Mutating a nanobody against a PepSY domain-containing protein

The target is a PepSY domain-containing protein from Rhodospirillales, or possibly one domain of it: MALSSERIEEVVAIASRGFAAGQPVKAVVQAVKEASPGLTVTGTFASIMAEDPYREEARFDLFLVDGSGHCWTITEKPESATGVVIAEHDEE

The starting nanobody, numbered sequentially rather than by an antibody scheme, is: QLQLVESGGGLVQAGGSLRLSCTASGSADYMGWFRQGPGKEREFVAVIDWDDGFTYYVDSVKGRFTISRDNAKNTLYLQMNSLKSEDTAVYYCAAATYETREWAYWGKGTRVTVSS

Here is the predicted structure of the unmutated complex.
């Protein structure tokens, strides 16, 4: 499944609202999953990720994931993306 | 106080396989592997989310390395197939928790040498 810019903006909006409401990353992930059937979604912390994010937001980074094989990789290409990682920022 | 102990390193010929293990003294939320080759900075290899099983790998090992876990033994594995000379490195196990929110625990490393 390729991700359109509209889908990416929707994911960002949902995640932004969840973090603004004080939800932990796992709850934010669940909200994005419910709005995006068929999209692979997982959450972590920004400090865990070793690569530059696709998108930086105030409370999180967004990564695109190409999970077409049995190994998942981070991709910069929405047309190759089958999922996202939502990486929560530190609260410092 | 989370302690991580790696094992399984050794000398292997190019094209060969090796499995690394990392036993943790307690629970972690994320565990992963890093490596440091001769004259290089430490680099990320792979991570697993201990809860949902999400994994991701650096591109150079995709399709050749598999990270996995055994929850009952608090043990992380790295199966390395089709090894290349550029895989020669000291491999480090690392862990993070929701409390540390970063890679806060590190093993002492296990050496892998791939000869041509």
């Amino acid at each position: 499944m390729a991700l359109s810019s509209e889908r990416i903006e929707e994911v960002v909006a949902i995640a932004s609202r969840g973090f603004a409401a004080g939800q932990p990353v796992k709850a934010v992930v669940q909200a994005v999953k419910e709005a995006s059937p068929g999209l692979t979604v997982t959450g972590t912390f920004a400090s865990i990720m070793a690569e530059d994010p696709y998108r930086e937001e105030a409370r999180f980074d967004l990564f695109l994931v190409d999970g077409s094989g049995h190994c998942w990789t981070i991709t910069e290409k929405p047309e190759s993306a089958t999922g996202v990682v939502i990486a929560e920022h530190d609260e410092e | 106080q989370l302690q991580l102990v790696e094992s399984g390193g050794g000398l292997v010929q190019a094209g060969g396989s090796l499995r690394l293990s990392c036993t943790a003294s307690g629970s972690a939320d994320y565990m992963g592997w890093f490596r440091q080759g001769p004259g290089k900075e430490r680099e990320f290899v792979a991570v697993i989310d201990w809860d949902d099983g999400f994994t991701y790998y650096v591109d150079s090992v995709k399709g050749r390395f598999t990270i996995s876990r055994d929850n009952a033994k608090n043990t992380l594995y790295l199966q390395m197939n089709s090894l290349k000379s550029e895989d020669t490195a000291v491999y480090y196990c690392a862990a993070a928790t929701y409390e540390t929110r970063e890679w806060a625990y590190w093993g002492k490393g296990t050496r892998v040498t791939v000869s041509s």

Every structure and outcome here is a computed prediction, not a measurement.

1. Q: Would F54H be a gain or a loss for predicted binding to the target? A: A loss. In the starting design, our first baseline, the binder's Phe54 rests against the target's Trp72 and the strand residues Thr42 and Val85. With histidine there, the binder cannot be placed reliably. A smaller, more polar ring probably suits this largely nonpolar patch less well, and Phe54 stays.

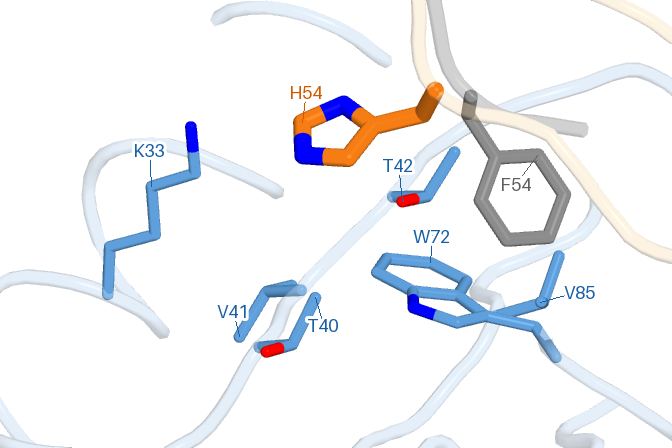
F54H near the target's Thr42, Trp72 and Val85, with the old side chain in gray, the new one in orange and target residues in blue. Each close-up shows one of several predicted models, with close polar atoms joined by dashes; a bond that most other predictions lack is treated as absent in the text.

2. Q: If the baseline acquires W103V, which direction would modelled binding move? A: Downward, most likely. The binder's Trp103 lies against Ile48, in a target helix, and hydrogen-bonds to its backbone. Valine is hydrophobic too, but it is much shorter and its side chain cannot donate a hydrogen bond. That may explain the loss, although the mutant's position on the target is uncertain. Trp103 is kept.

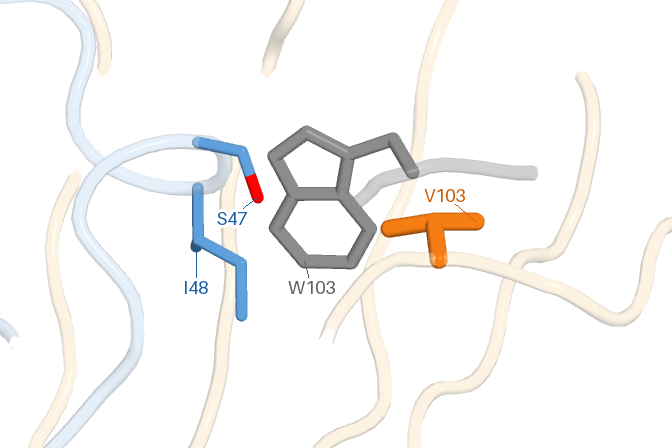
W103V beside the target's Ser47 and Ile48.

3. Q: Is T55L expected to raise, lower or preserve binding? A: Preserve it, more or less. The binder's Thr55 only grazes the target's Trp72, and leucine does the same. With so little contact, exchanging a small polar side chain for a larger nonpolar one seems to matter little. The baseline keeps threonine.

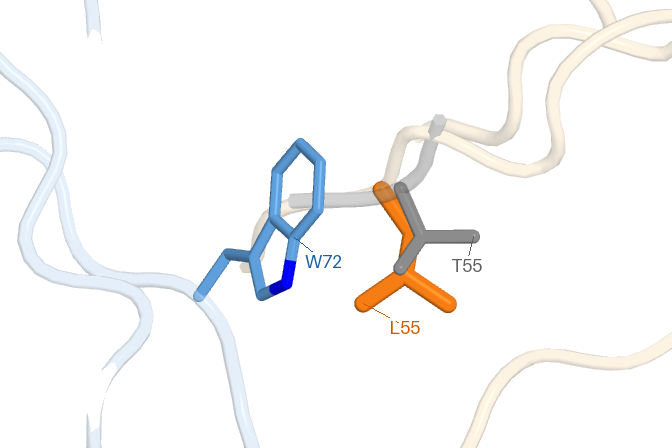
T55L with the target's Trp72.

4. Q: Would W103S likely compromise the binder's predicted hold on the target? A: Yes, and severely. Serine removes the large ring with which the binder's Trp103 covers the target's Ile48 and reaches its backbone, and no dependable bound arrangement emerges. The drop is larger than with valine, which suggests that nonpolar bulk is worth something here even without the hydrogen bond. The mutation is discarded.

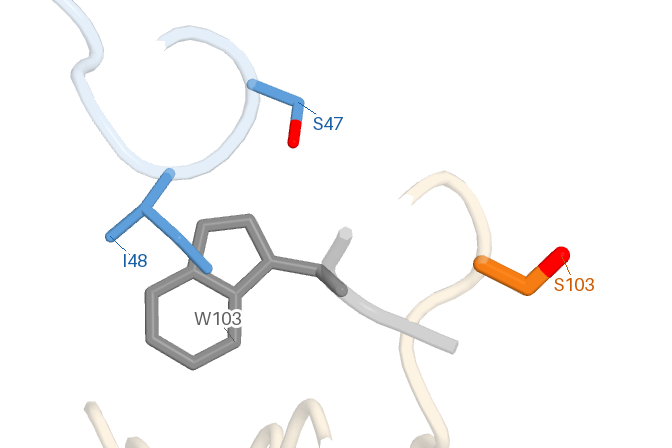
W103S laid onto the baseline's pose, with the target's Ser47 and Ile48.

5. Q: How does Y56E change predicted affinity for the target? A: It probably lowers it a great deal. The binder's Tyr56 sits against the target's Met49 and Ile74 and hydrogen-bonds to the backbone of Ala50, all in loops. The mutant gives no trustworthy placement, so we can only infer a cause: glutamate gives up the ring and brings a negative charge toward nonpolar side chains and the target's Glu51. Tyr56 remains.

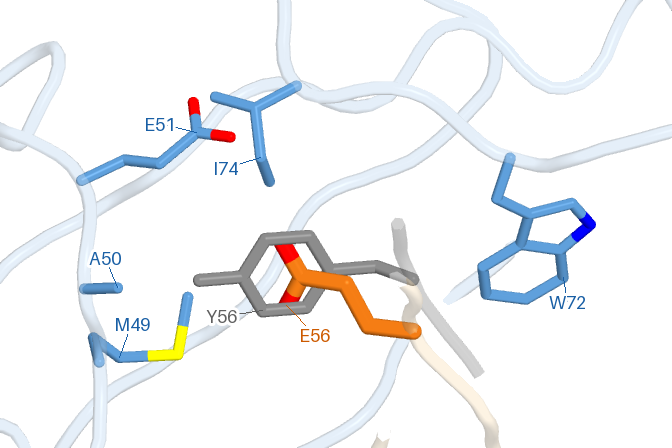
Y56E among the target's Met49, Ala50, Glu51 and Ile74.

6. Q: What's the verdict on Y30E? A: Favourable: predicted binding improves greatly. The binder's Tyr30 lies along a target strand, touching Thr44 and Phe45 and hydrogen-bonding to the backbone of Gly43. Glu30 instead forms a salt bridge with the target's Lys26 and a hydrogen bond to Thr44, fitting against both. The whole binder also shifts. Its Asp29 meets Lys26 and its Phe44 and Val47 meet the target's Ile48, while its Phe44, Tyr56 and Tyr57 leave the target's Ala50, Ile74 and Cys71, respectively. The charge pairing and the new seating may both contribute. This mutant becomes the baseline.

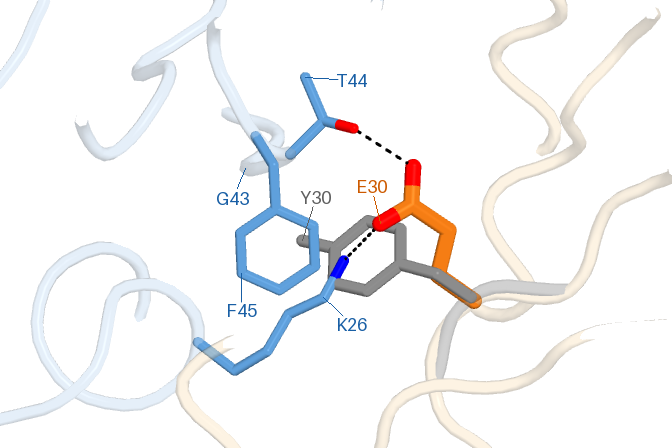
Y30E with the target's Lys26, Gly43, Thr44 and Phe45, the old binder laid onto the new pose.

7. Q: Would R101D be a gain or a loss for computed binding? A: A large loss. In the new baseline, the binder's Arg101 forms a salt bridge with the target's Glu88, leans on Pro24 and hydrogen-bonds to the backbone of Gly22. Aspartate puts a negative charge against Glu88, probably turning attraction into repulsion. Elsewhere, the binder's Glu30 loses its bridge to the target's Lys26, and the binder's Asp59 comes close to another target acid, Glu51. Arg101 is retained.

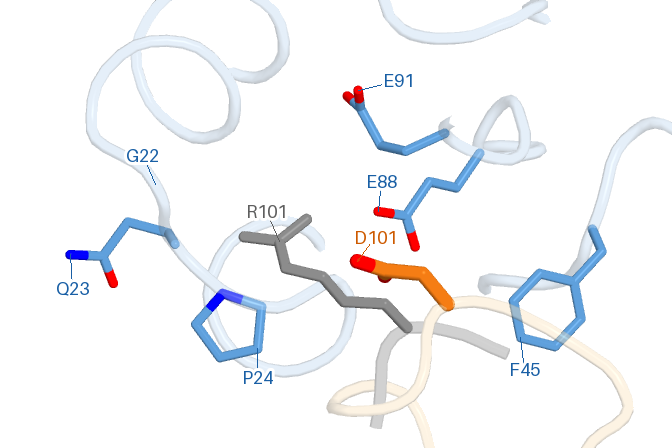
R101D near the target's Gly22, Gln23, Pro24 and Glu88.

8. Q: Suppose the baseline acquires T100S: which way would predicted binding move? A: Upward, most likely. The binder's Thr100 only brushes the target's Pro24 and Phe45. Serine, which keeps the hydroxyl and drops a methyl group, brushes the same residues and also Glu88. Such faint contacts do not explain the gain. T100S joins Y30E in the baseline.

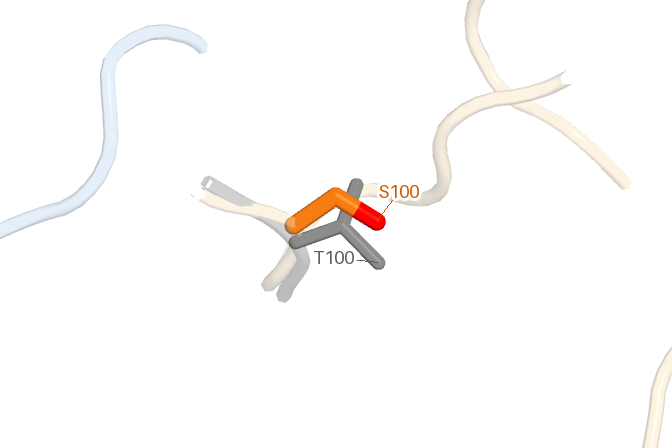
T100S, with no target residue close enough to be drawn.

9. Q: On this updated baseline, is F54H expected to raise, lower or preserve binding? A: Lower it, by a lot. Despite the binder's shift, its Phe54 still nestles against the target's Thr42, Trp72 and Val85, and histidine again leaves the bound arrangement in doubt. The patch seems to prefer a nonpolar ring in either pose, so Phe54 stays.

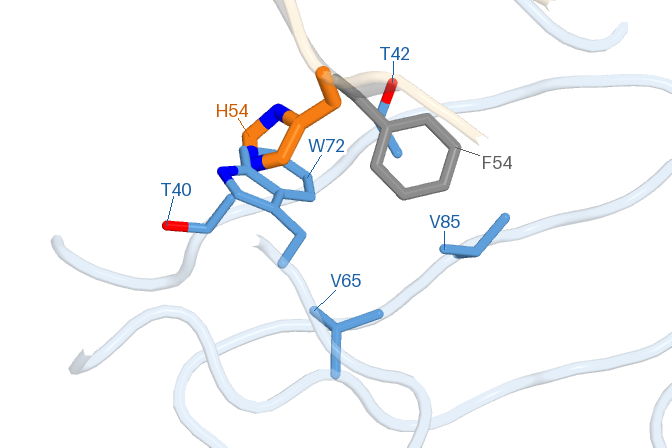
F54H laid onto the baseline's pose, with the target's Thr42, Val65, Trp72 and Val85.

10. Q: Would E30D likely compromise the binder's modelled hold? A: Yes, it likely would. The binder's Asp30 keeps the salt bridge to the target's Lys26 but loses both the hydrogen bond and the packing that Glu30 has with Thr44. Aspartate is one methylene shorter, and apparently cannot serve both partners. Reach seems to matter along with charge, and Glu30 is kept.

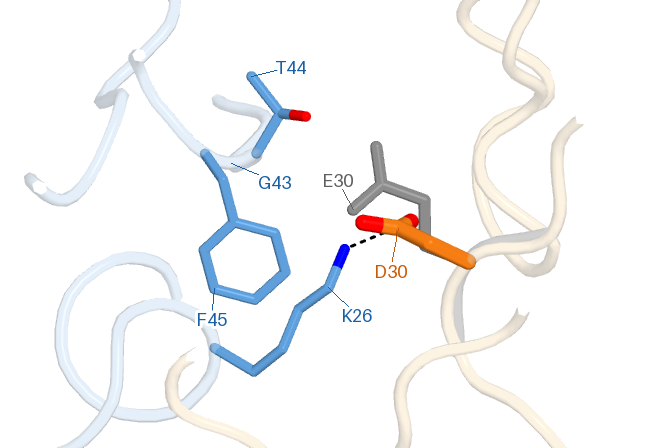
E30D beside the target's Lys26 and Thr44.

11. Q: How does E30Y change computed affinity? A: It probably lowers it sharply. Restoring tyrosine trades the binder's links to the target's Lys26 and Thr44 for the earlier backbone bond to Gly43 and contact with Thr44 and Phe45. The pose shifts too. The binder's Phe44, Phe54 and Tyr56 pick up the target's Ala50, Val65 and Ile74, respectively, but its Asp29 leaves Lys26 and its Phe34 and Phe44 leave Ile48. The gains evidently fail to compensate, and the baseline is unchanged.

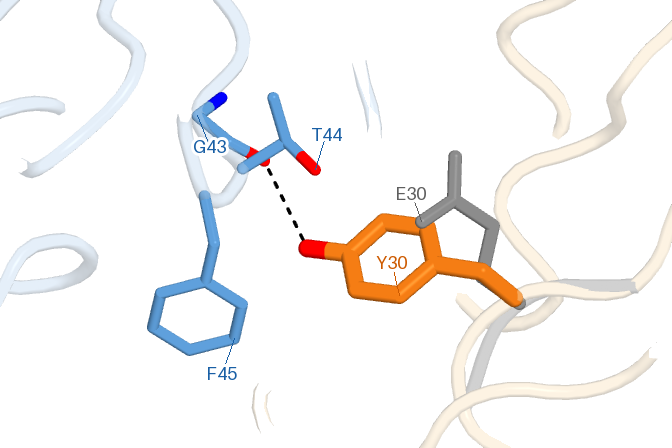
E30Y with the target's Gly43, Thr44 and Phe45, the old binder laid onto the new pose.

12. Q: What's the verdict on F54Y? A: Unfavourable, with weaker predicted binding. Tyrosine touches the target's Thr42, Trp72 and Val85 just as phenylalanine does. Nearby, however, the binder's Asp49 exchanges its hydrogen bond to Thr42 for simple contact. The binder's Asp52 gains a salt bridge to the target's Lys33, and its Trp103 gains packing against Ile48. These mixed changes give no clear explanation, though an added hydroxyl may, like histidine, be too polar for the patch. Phe54 remains.

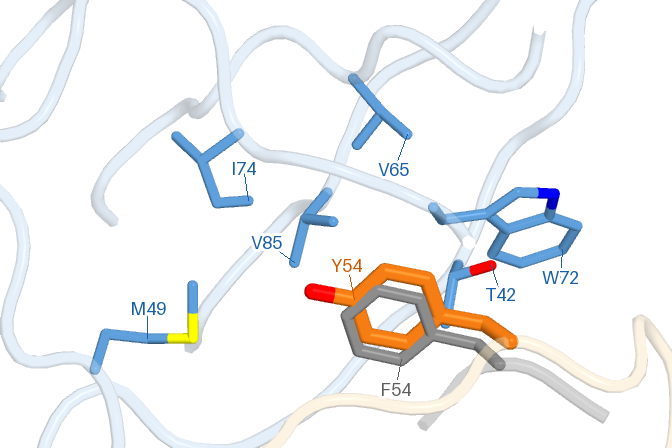
F54Y among the target's Thr42, Val65, Trp72 and Val85.

13. Q: Would Y56F be a gain or a loss for modelled binding? A: A loss. The binder's Tyr56 now lies against the target's Ile48, Met49 and Glu51, hydrogen-bonding to Glu51 and the backbone of Ala50. Phenylalanine retains only the contact with Met49, and the binder's Phe54 also slips off the target's Val85. The hydroxyl probably anchors the ring on this loop. Taken with Y56E, this suggests that ring and hydroxyl both count. Tyr56 stays.

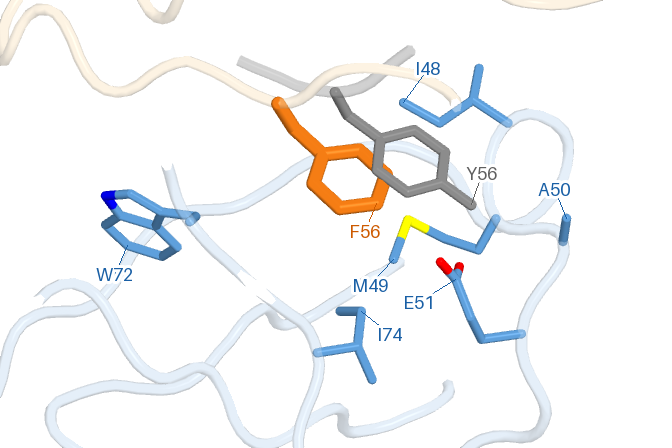
Y56F near the target's Ile48, Met49, Ala50 and Glu51.

14. Q: If the baseline acquires E102R, which direction would predicted binding move? A: Upward, most likely. The binder's Glu102 makes only glancing contact with the target's Phe45, and arginine skims both Phe45 and Asp90. No salt bridge appears, so direct contacts say little. One plausible reason is that a positive charge suits the neighbourhood of the target's acidic Asp90 and Glu92 better than a negative one. E102R is carried forward, making the baseline Y30E/T100S/E102R.

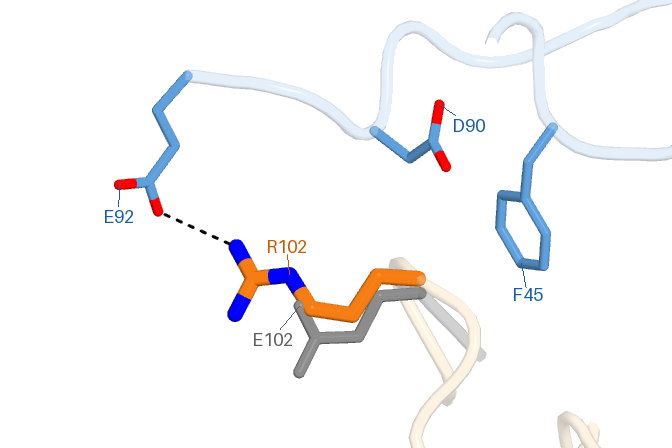
E102R with the target's Phe45, Asp90 and Glu92.

15. Q: Is Y98E expected to raise, lower or preserve binding? A: Lower it. The binder's Tyr98 rests on Lys26 and Ala27 in a target helix. Glutamate might seem a natural partner for that lysine, but it settles against the target's Pro24 instead, and the binder's Glu30 loses its own bridge to Lys26. The extra acid appears to sacrifice ring packing while disturbing an existing charge pair. Tyr98 is kept.

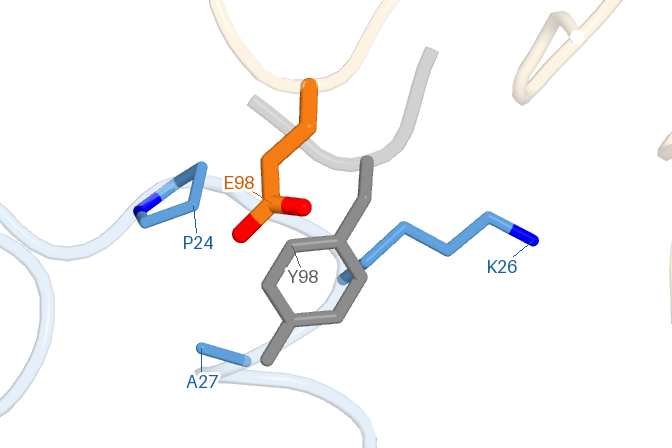
Y98E beside the target's Pro24, Lys26 and Ala27.

16. Q: With Arg102 now in the binder, would E30Y likely compromise its predicted hold? A: Yes, badly. Tyrosine again lies on the target's Thr44 and Phe45 and bonds to the Gly43 backbone, giving up the Lys26 salt bridge and the Thr44 hydrogen bond. The binder shifts as in mutant 11, with the same contacts gained and lost, so Arg102 does not appear to make Glu30 dispensable. The baseline stands.

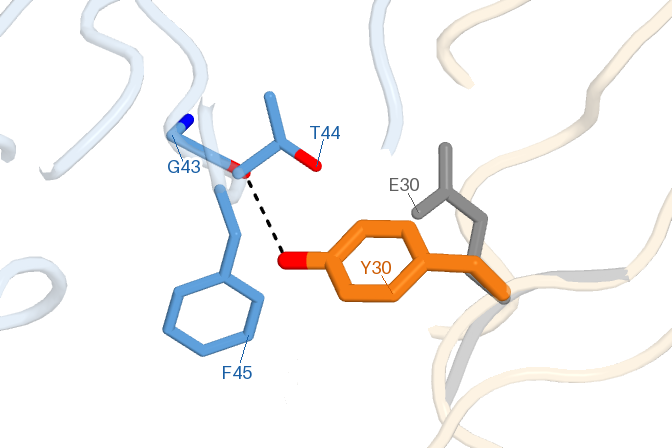
E30Y near the target's Gly43, Thr44 and Phe45, with the old binder laid onto the new pose.

The best design overall is Y30E/T100S/E102R, which has a confidently modelled interface and is predicted to bind far better than the start: QLQLVESGGGLVQAGGSLRLSCTASGSADEMGWFRQGPGKEREFVAVIDWDDGFTYYVDSVKGRFTISRDNAKNTLYLQMNSLKSEDTAVYYCAAATYESRRWAYWGKGTRVTVSS

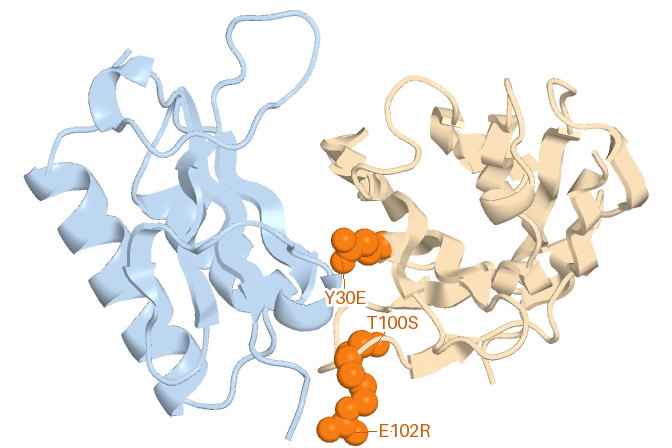
The whole final complex, with the target in pale blue, the binder in pale orange and the Y30E/T100S/E102R side chains as orange spheres.

What does this target want from a binder? The predictions favour well-placed complementary charges. Binder position 30 does best with glutamate, long enough to engage both the target's Lys26 and Thr44, while the binder's Asp49 also pairs with that lysine. Position 101 favours arginine, which bridges to the target's Glu88 and bonds to the backbone of Gly22 and Gln23. At the margin, serine at 100 and arginine at 102 each help, for less certain reasons.

The predictions also favour aromatic side chains matched to their surroundings. The binder's Phe54 supplies a nonpolar ring for the target's Thr42, Trp72 and Val85, and its Tyr56 offers a ring and a hydroxyl to the stretch from Ile48 to Glu51. Its Tyr98 covers the target's Lys26 and Ala27, and its bulky Trp103 covers Phe45 and Ile48.

On the binder, the predictions argue against tyrosine or the shorter aspartate at 30, more polar rings at 54, removing the hydroxyl at 56, and small side chains at 103. They also discourage acids at 56, 98 and 101, even where a target lysine is close by.